# Designing an antibody Fv against a GntR family regulator

The target is a GntR family transcriptional regulator from Streptomycetaceae.

Target sequence: MIDPTSEVPRWRQAHAILVDRIRAGTYPPGSRVPSVVALSEELGISTPTAQKALRQLREDGLTYTVPGFGSYVADRSQA

Starting Fv, numbered sequentially along each chain: VH: QVQLVQSGAEVKKPGASVKVSCKASGYTFTDYAMNWVRQATGQGLEWMGWMLPNNGATGYAQKFQGRVTMTRNTSISTAYMELSSLRSEDTAVYYCARNGHIRGGYSPLLLDVWGQGTTVTVSS VL: QSVLTQPPSVSAAPGQKVTISCSGSSSNIGLMVVYWYQQLPGTAPKLLIYSNSYRASGIPDRFSGSKSGTSATLGITGLQTGDEADYYCGTLDISEGQYNVFGGGTKLTVL

Co-folded model of the target and the binder:
Amino acid sequence: MIDPTSEVPRWRQAHAILVDRIRAGTYPPGSRVPSVVALSEELGISTPTAQKALRQLREDGLTYTVPGFGSYVADRSQA
Amino acid sequence: QVQLVQSGAEVKKPGASVKVSCKASGYTFTDYAMNWVRQATGQGLEWMGWMLPNNGATGYAQKFQGRVTMTRNTSISTAYMELSSLRSEDTAVYYCARNGHIRGGYSPLLLDVWGQGTTVTVSS
Amino acid sequence: QSVLTQPPSVSAAPGQKVTISCSGSSSNIGLMVVYWYQQLPGTAPKLLIYSNSYRASGIPDRFSGSKSGTSATLGITGLQTGDEADYYCGTLDISEGQYNVFGGGTKLTVL
């Protein structure tokens, strides 16, 4: 899953895993993505690393955050 | 059996406040967010906000910021909505509605159980 | 004024099919999943469709939902007189500080 010997930073590896899960339908549109803590525990990465991966999903427009609830997979329409 | 039972009808004068209660049963009250939605006679649904019973966190629609307060008493599984500085335009039926699945579930607008509604009439 | 636009009314005969549209924008339907609610006369709303196309528990398969672009559609086949109700779409909207929005509602009449 995460390869510590790779030249790719761990946060980018984590981000790529999450993108693949979204695209594969593991996290369907409108569903919740893992919290920072849950992702950190699952992938064996630090919480700052997990936070950066999750932040990148939001910056990509793949997720949106609902205060108090968590982050959810966007259902973007492509024109 | 999941059920939301709301307090009875209220008649208020302009400038007063109203507090509507919503008693939950048949599920773990602190595991699900509570929403409030109102509907003026012959009009559509208008979302007012949500409240998380486990910690009291809230999110209010912009229109109601500064006038609405949503609270709870977890020991009696009851949510409350208080609306202040009432005007005639606040005359409506007020519903509480539970979110489905606050952890790992779908969007906060997944309102799977609704109360029976509380009529609030604001008149001079 | 509803952020989500629905036709005020639709009608059809028993046994026929109708569709109810819900038009939004890139700040709501274009990013978010859509929900549908049925409100029978004198009752509270009831969840029909969640996440664009999934039926709530106990909802028959003649109710269907879909989304394309910034619009969503509720389909009802095999119309019955008991389907006369108001129907609302709902979603999240990230503009103007509102989190949840409903459409203006559509009154379905079965003639």

All structures and mutation effects here come from computational prediction, not from measurement.

## Along the target's strands

Step 1. What happens with VL L31K in CDR-L1 and VL L92I in CDR-L3?

Prediction: The pair underperforms the starting design, which remains the parent, in silico. VL Lys31 keeps the backbone hydrogen bond to target Asp75 but loses leucine's packing against Arg76, perhaps through charge repulsion. VL Ile92 still meets target Tyr64.

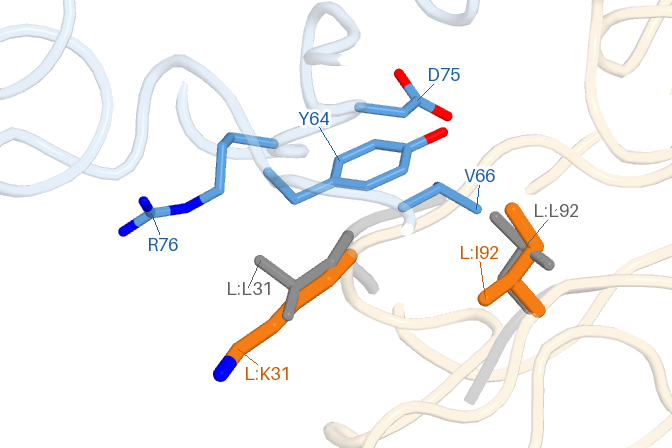
VL L31K and L92I with target Tyr64, Val66, Asp75 and Arg76, showing old side chains in gray, new ones in orange and target residues in blue. The close-ups each come from a single predicted structure, whose polar contacts are dashed; some don't hold up in repeat predictions, and the text doesn't count them.

Step 2. What about VH L52I in CDR-H2 with VH Y106I in CDR-H3?

Prediction: Predicted binding is stronger, and this becomes the parent. VH Ile52 covers target Gly68 and Phe69 as leucine did. Where VH Tyr106 only grazed target Tyr72, isoleucine rests against Phe69 and its backbone hydrogen-bonds to Tyr72. The smaller hydrophobic side chain may let the loop settle, though neither mutation is tested alone.

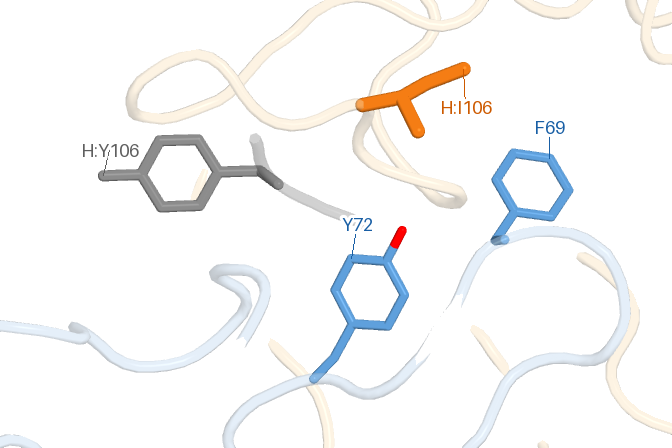
VH Y106I with target Phe69 and Tyr72, the old binder overlaid on the new pose.

Step 3. How do VL M32F in CDR-L1 and VL Q98L in CDR-L3 fare?

Prediction: The predicted effect is negative. VL Phe32 retains contact with target Tyr64. VL Leu98 reaches target Val66 but leaves Pro67 and cannot make glutamine's hydrogen bond to the Thr65 backbone. VH Ile106 also loses its new contacts, which may contribute.

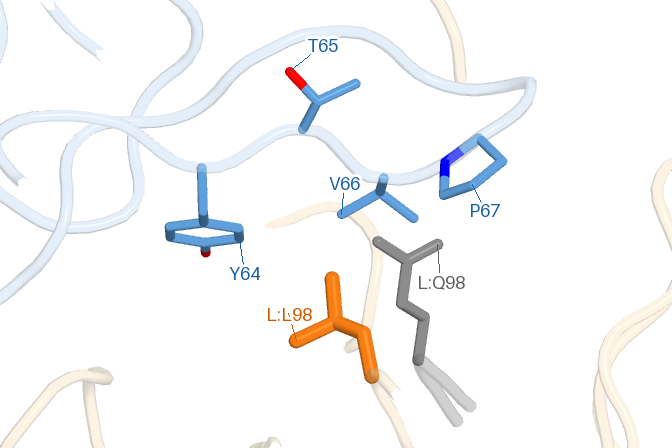
VL Q98L with target Tyr64 through Pro67.

Step 4. What follows from VH W50K in CDR-H2 and VH N99I in CDR-H3?

Prediction: Predicted binding is far weaker. Both original residues lie against target Phe69, and the mutant has no reliable pose to inspect. Replacing a broad aromatic surface with a charge beside that ring is a plausible cause.

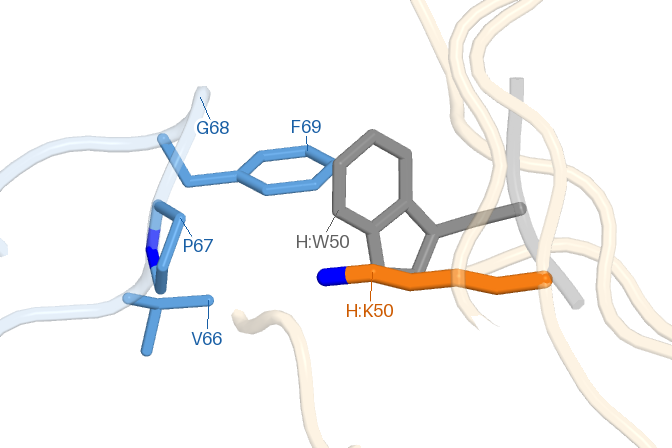
VH W50K with target Val66 through Phe69.

## CDR-L2 and target Asp75

Step 5. Suppose we pair VH I106L in CDR-H3 with VL N52D in CDR-L2?

Prediction: This underperforms badly in silico. VL Asn52 hydrogen-bonded to target Asp75, whereas aspartate brings a like charge close, probably repelling it. VH Leu106 also gives up the packing on target Phe69 and the bond to Tyr72.

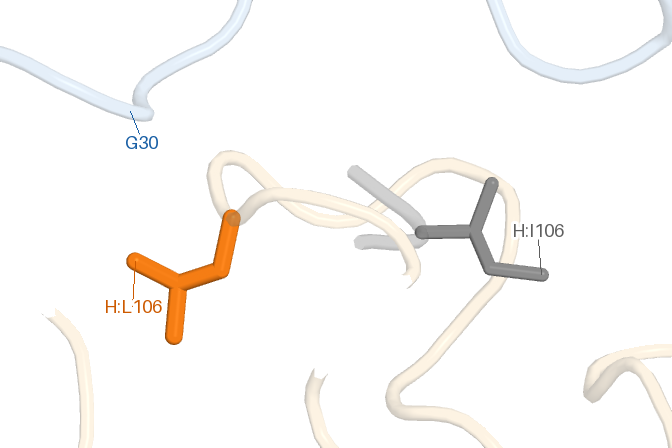
VH I106L with target Gly30, the old binder overlaid on the new pose.

Step 6. And VL N52R, together with VH N99M in CDR-H3?

Prediction: Predicted binding is weaker. VL Arg52 forms a salt bridge with target Asp75 and bonds to the Arg76 backbone, while VH Met99 stays against target Phe69. However, VH Ile106 loses its hold and VL Val33 leaves target Pro29. Those losses may outweigh an attractive charge pair.

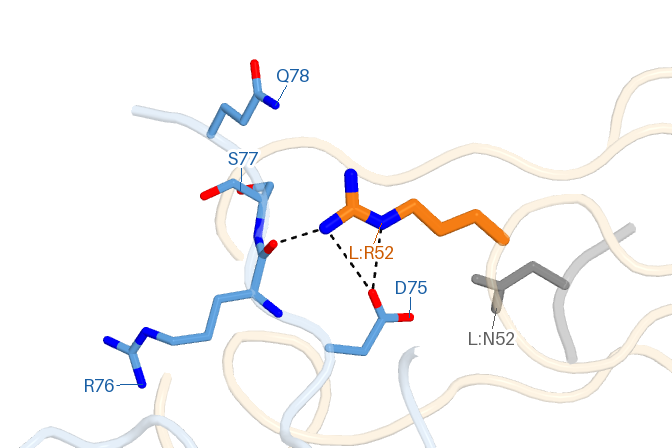
VL N52R with target Asp75 through Gln78.

## In and around CDR-H3

Step 7. What do VH A57G in CDR-H2 and VH R103K in CDR-H3 do?

Prediction: Their predicted effect is positive, and both are carried forward. VH Lys103 preserves arginine's hydrogen bond to the target Thr26 backbone, adding packing on Pro28 and a backbone bond with Arg32. The slimmer cation may fit more easily. VH position 57 has no lasting contact either way, but could act indirectly.

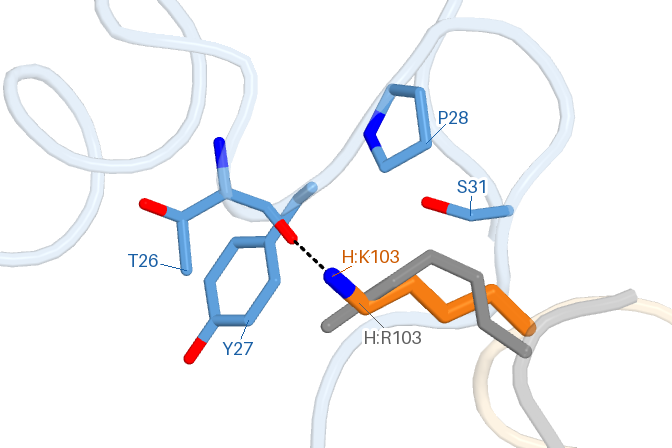
VH R103K with target Thr26, Tyr27, Pro28 and Ser31.

Step 8. How does the same loop respond to VH H101K and G104S?

Prediction: The variant underperforms in silico. Neither new residue engages the target steadily, and VH Lys103 loses its hydrogen bonds to target Thr26 and Arg32. Glycine allows backbone shapes that serine disfavors, so the loop may have shifted.

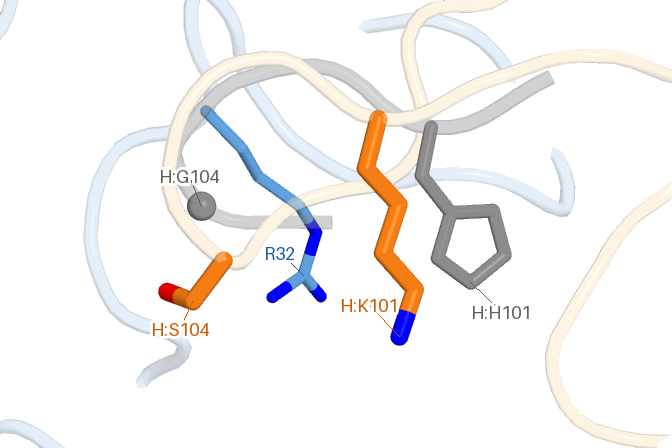
VH H101K and G104S with target Arg32.

Step 9. What if VH W50L in CDR-H2 accompanies VH P108W in CDR-H3?

Prediction: The predicted effect is strongly negative, and no dependable pose emerges. In the parent, both residues contact target Val66 and Phe69, with the proline also reaching Tyr72. Shrinking one and enlarging the other probably spoils a close hydrophobic fit.

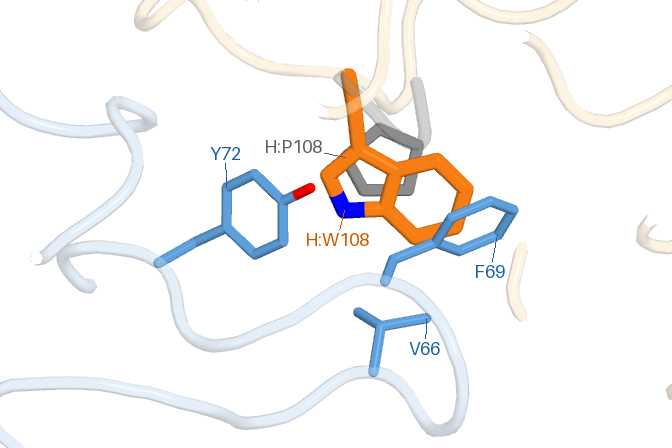
VH P108W with target Val66, Phe69 and Tyr72.

Step 10. Where do VH G105I in CDR-H3 and VL I94L in CDR-L3 lead?

Prediction: They lead to weaker predicted binding. Both gain packing, VH Ile105 on target Arg32 and VL Leu94 on target Tyr64. Yet VH Lys103 lets go of target Thr26, Pro28 and Arg32, suggesting that the new contacts displace more useful ones.

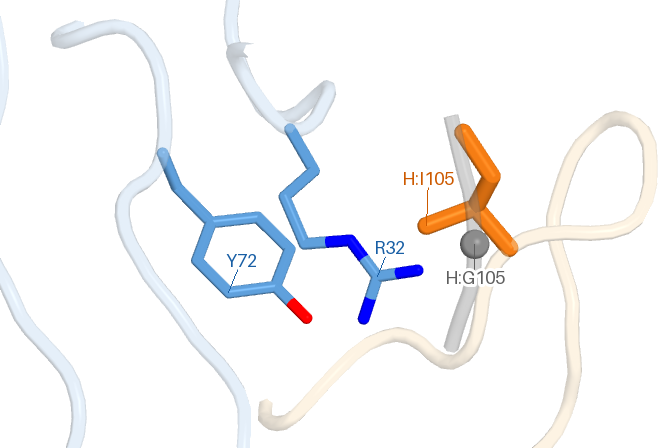
VH G105I with target Arg32 and Tyr72.

Step 11. What of the reversion VH I52L in CDR-H2, plus VL N52V in CDR-L2?

Prediction: Predicted binding is about unchanged, and the parent stays. VH Leu52 still covers target Gly68 and Phe69, while VL Val52 forfeits the hydrogen bond to target Asp75. Unless the mutations offset each other, that bond appears dispensable.

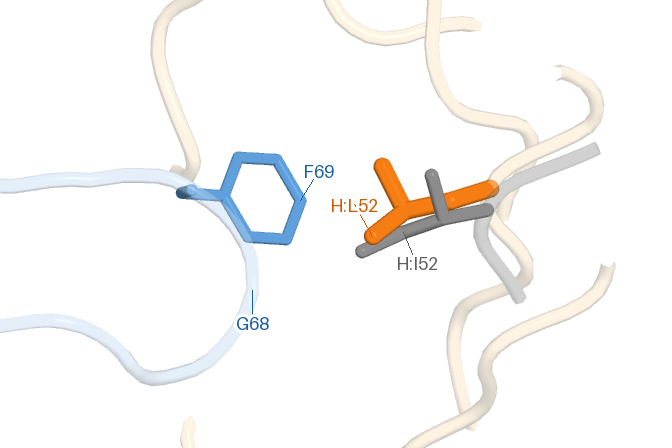
VH I52L with target Gly68 and Phe69.

Step 12. How does CDR-H3 take VH N99G with G104S?

Prediction: It underperforms by a wide margin in silico. VH Gly99 has no side chain to lay against target Phe69, and VH Ser104, like glycine, merely brushes target Arg32. New backbone bonds form elsewhere, but VH Lys103 loses its bonds again. G104S, shared with step 8, is a suspect, though never isolated.

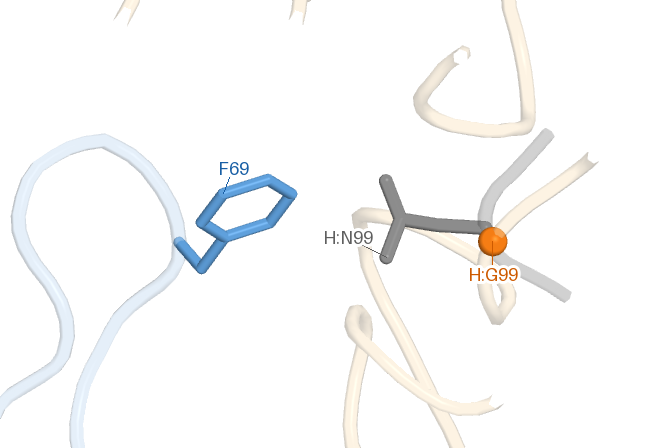
VH N99G with target Phe69.

## Across the VH and VL loops

Step 13. What comes of VH L109A in CDR-H3 and VL Q98M in CDR-L3?

Prediction: The pair outperforms the parent in silico and is kept. VL Gln98 only skims target Thr65 and Pro67 in this parent, whereas methionine packs against Val66. Leucine also reached Val66 in step 3, so that contact alone is no explanation. Methionine's flexibility or an indirect effect of VH Ala109, which has no steady contact, may matter. The gain comes despite VH Asn99 leaving target Phe69.

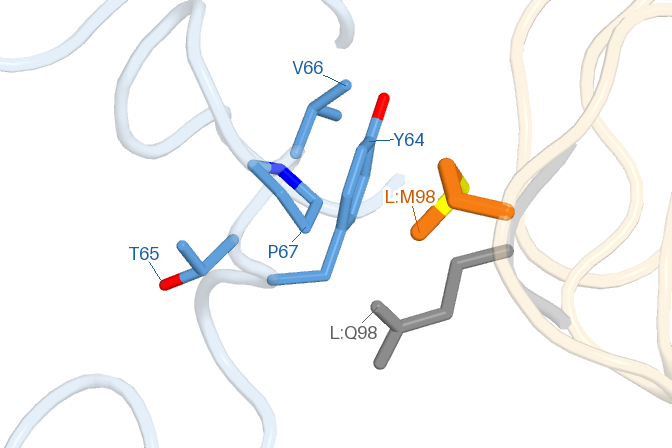
VL Q98M with target Tyr64 through Pro67.

Step 14. What would you expect from VH I102G in CDR-H3 and VL M32R in CDR-L1?

Prediction: Predicted binding is much weaker. Glycine removes the packing of VH Ile102 on target Ser31 and may loosen the loop. VL Arg32 still meets target Tyr64, but burying its charge could cost more than burying methionine.

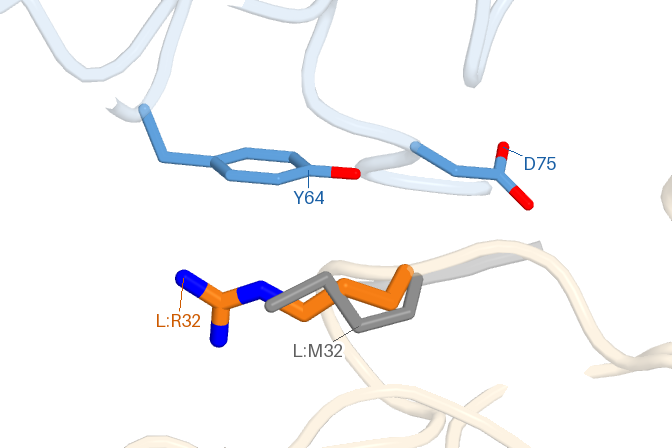
VL M32R with target Tyr64 and Asp75.

Step 15. How about larger side chains, VH S107Y in CDR-H3 and VL V33L in CDR-L1?

Prediction: Here the predicted effect is negative. VH Tyr107 gains contact with target Gly30, but VL Leu33 loses target Pro29 and VL Leu92 leaves target Tyr64. The extra bulk may nudge VL out of place.

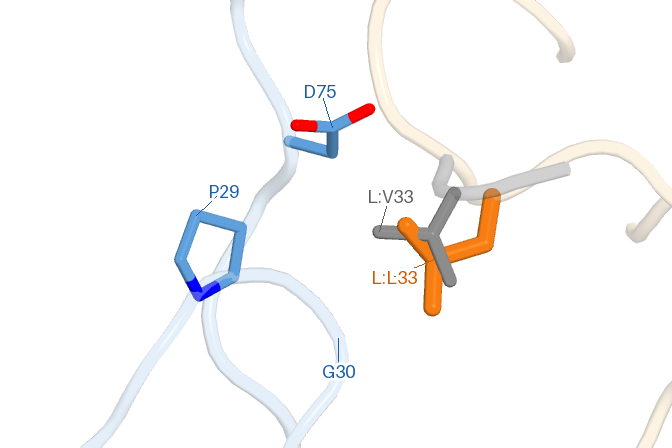
VL V33L with target Pro29, Gly30 and Asp75.

Step 16. What does VH W50L in CDR-H2 do alongside VH K103S in CDR-H3?

Prediction: The combination underperforms severely in silico. VH Leu50 touches target Phe69 but no longer spans to Val66. VH Lys103 makes only glancing contacts in this parent, as does serine, so the missing tryptophan is the likelier cause, though unproven.

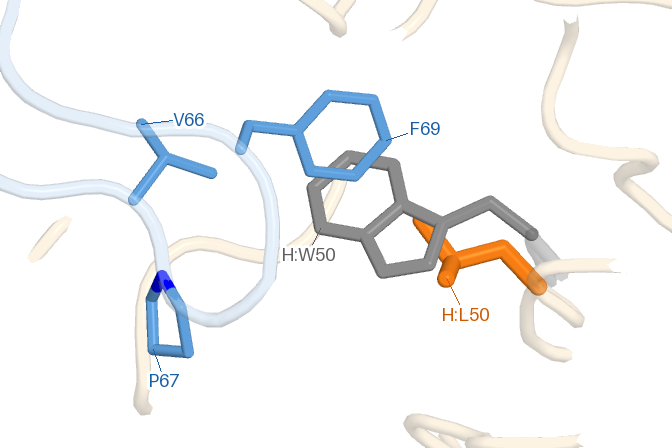
VH W50L with target Val66, Pro67 and Phe69.

Step 17. What happens when CDR-H3 receives VH I102L and G104D?

Prediction: Predicted binding comes out weaker. VH Leu102 moves from target Ser31 to Phe69, and VH Asp104 forms no lasting contact with target Arg32 despite its opposite charge. Altered loop shape may again be responsible.

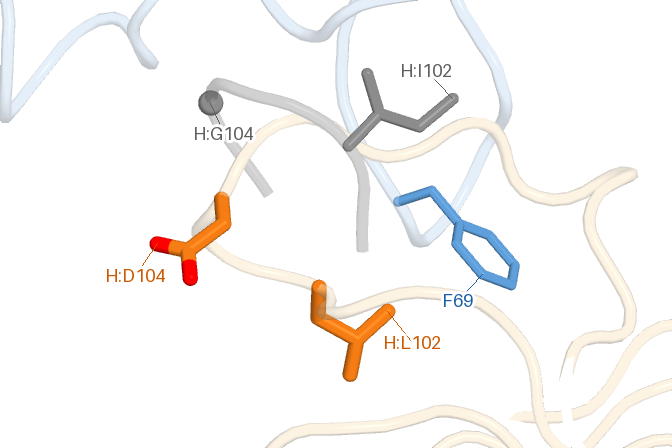
VH I102L and G104D with target Phe69, the old binder overlaid on the new pose.

Step 18. And VH G105T in CDR-H3 with VL G30H in CDR-L1?

Prediction: The predicted effect is roughly neutral, so neither is kept. VH Thr105 packs against target Arg32 and hydrogen-bonds to its backbone. VL His30 retains the backbone bond to target Ser77 and adds packing there. The contacts do not explain the lack of gain.

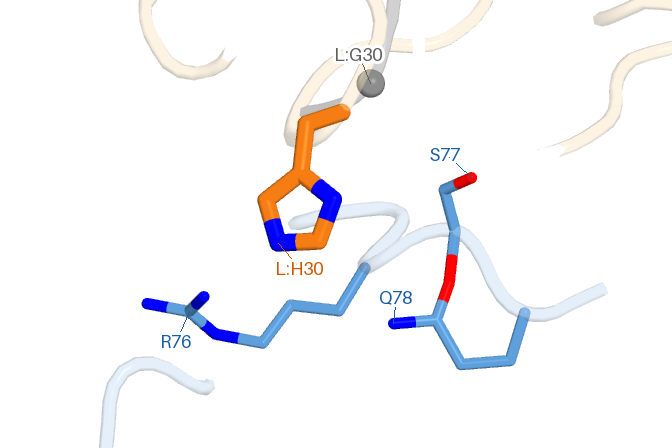
VL G30H with target Arg76, Ser77 and Gln78.

## The whole interface

The best design comes from step 13 and far outperforms the start in silico. It carries VH L52I, A57G, R103K, Y106I and L109A, plus VL Q98M.

Final Fv: VH: QVQLVQSGAEVKKPGASVKVSCKASGYTFTDYAMNWVRQATGQGLEWMGWMIPNNGGTGYAQKFQGRVTMTRNTSISTAYMELSSLRSEDTAVYYCARNGHIKGGISPALLDVWGQGTTVTVSS VL: QSVLTQPPSVSAAPGQKVTISCSGSSSNIGLMVVYWYQQLPGTAPKLLIYSNSYRASGIPDRFSGSKSGTSATLGITGLQTGDEADYYCGTLDISEGMYNVFGGGTKLTVL

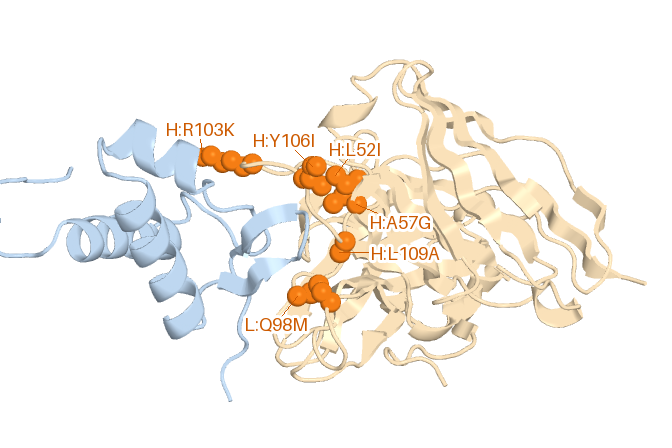
The final complex, with the target pale blue, the binder pale orange and side chains that differ from the start as orange spheres.

What, then, does this target want? The predictions favor a hydrophobic cover over target Val66, Phe69 and Tyr72, built from VH Ala33, a broad aromatic at VH Trp50, isoleucine or leucine at VH 52, beta-branched VH Ile106, compact VH Pro108 and flexible VL Met98. Elsewhere in CDR-H3, they favor retaining VH Asn99, Ile102, Lys103 and Gly104, perhaps as much for loop shape as for contact.

On the other side, the favored design sets nonpolar VL Met32 and Leu92 against target Tyr64, and small VL Val33 against target Pro29 and Gly30. Target Asp75 receives a salt bridge from framework VL Lys67 and a neutral neighbor at VL 52, while the backbones of VL Gly30 and Leu31 bond to target Ser77 and Asp75.

Because the mutations come in pairs, these preferences remain inferences. The predictions argue against replacing VH Trp50 or Gly104, placing a charge at VL 32 or 52, and adding bulk that wins one contact while dislodging others.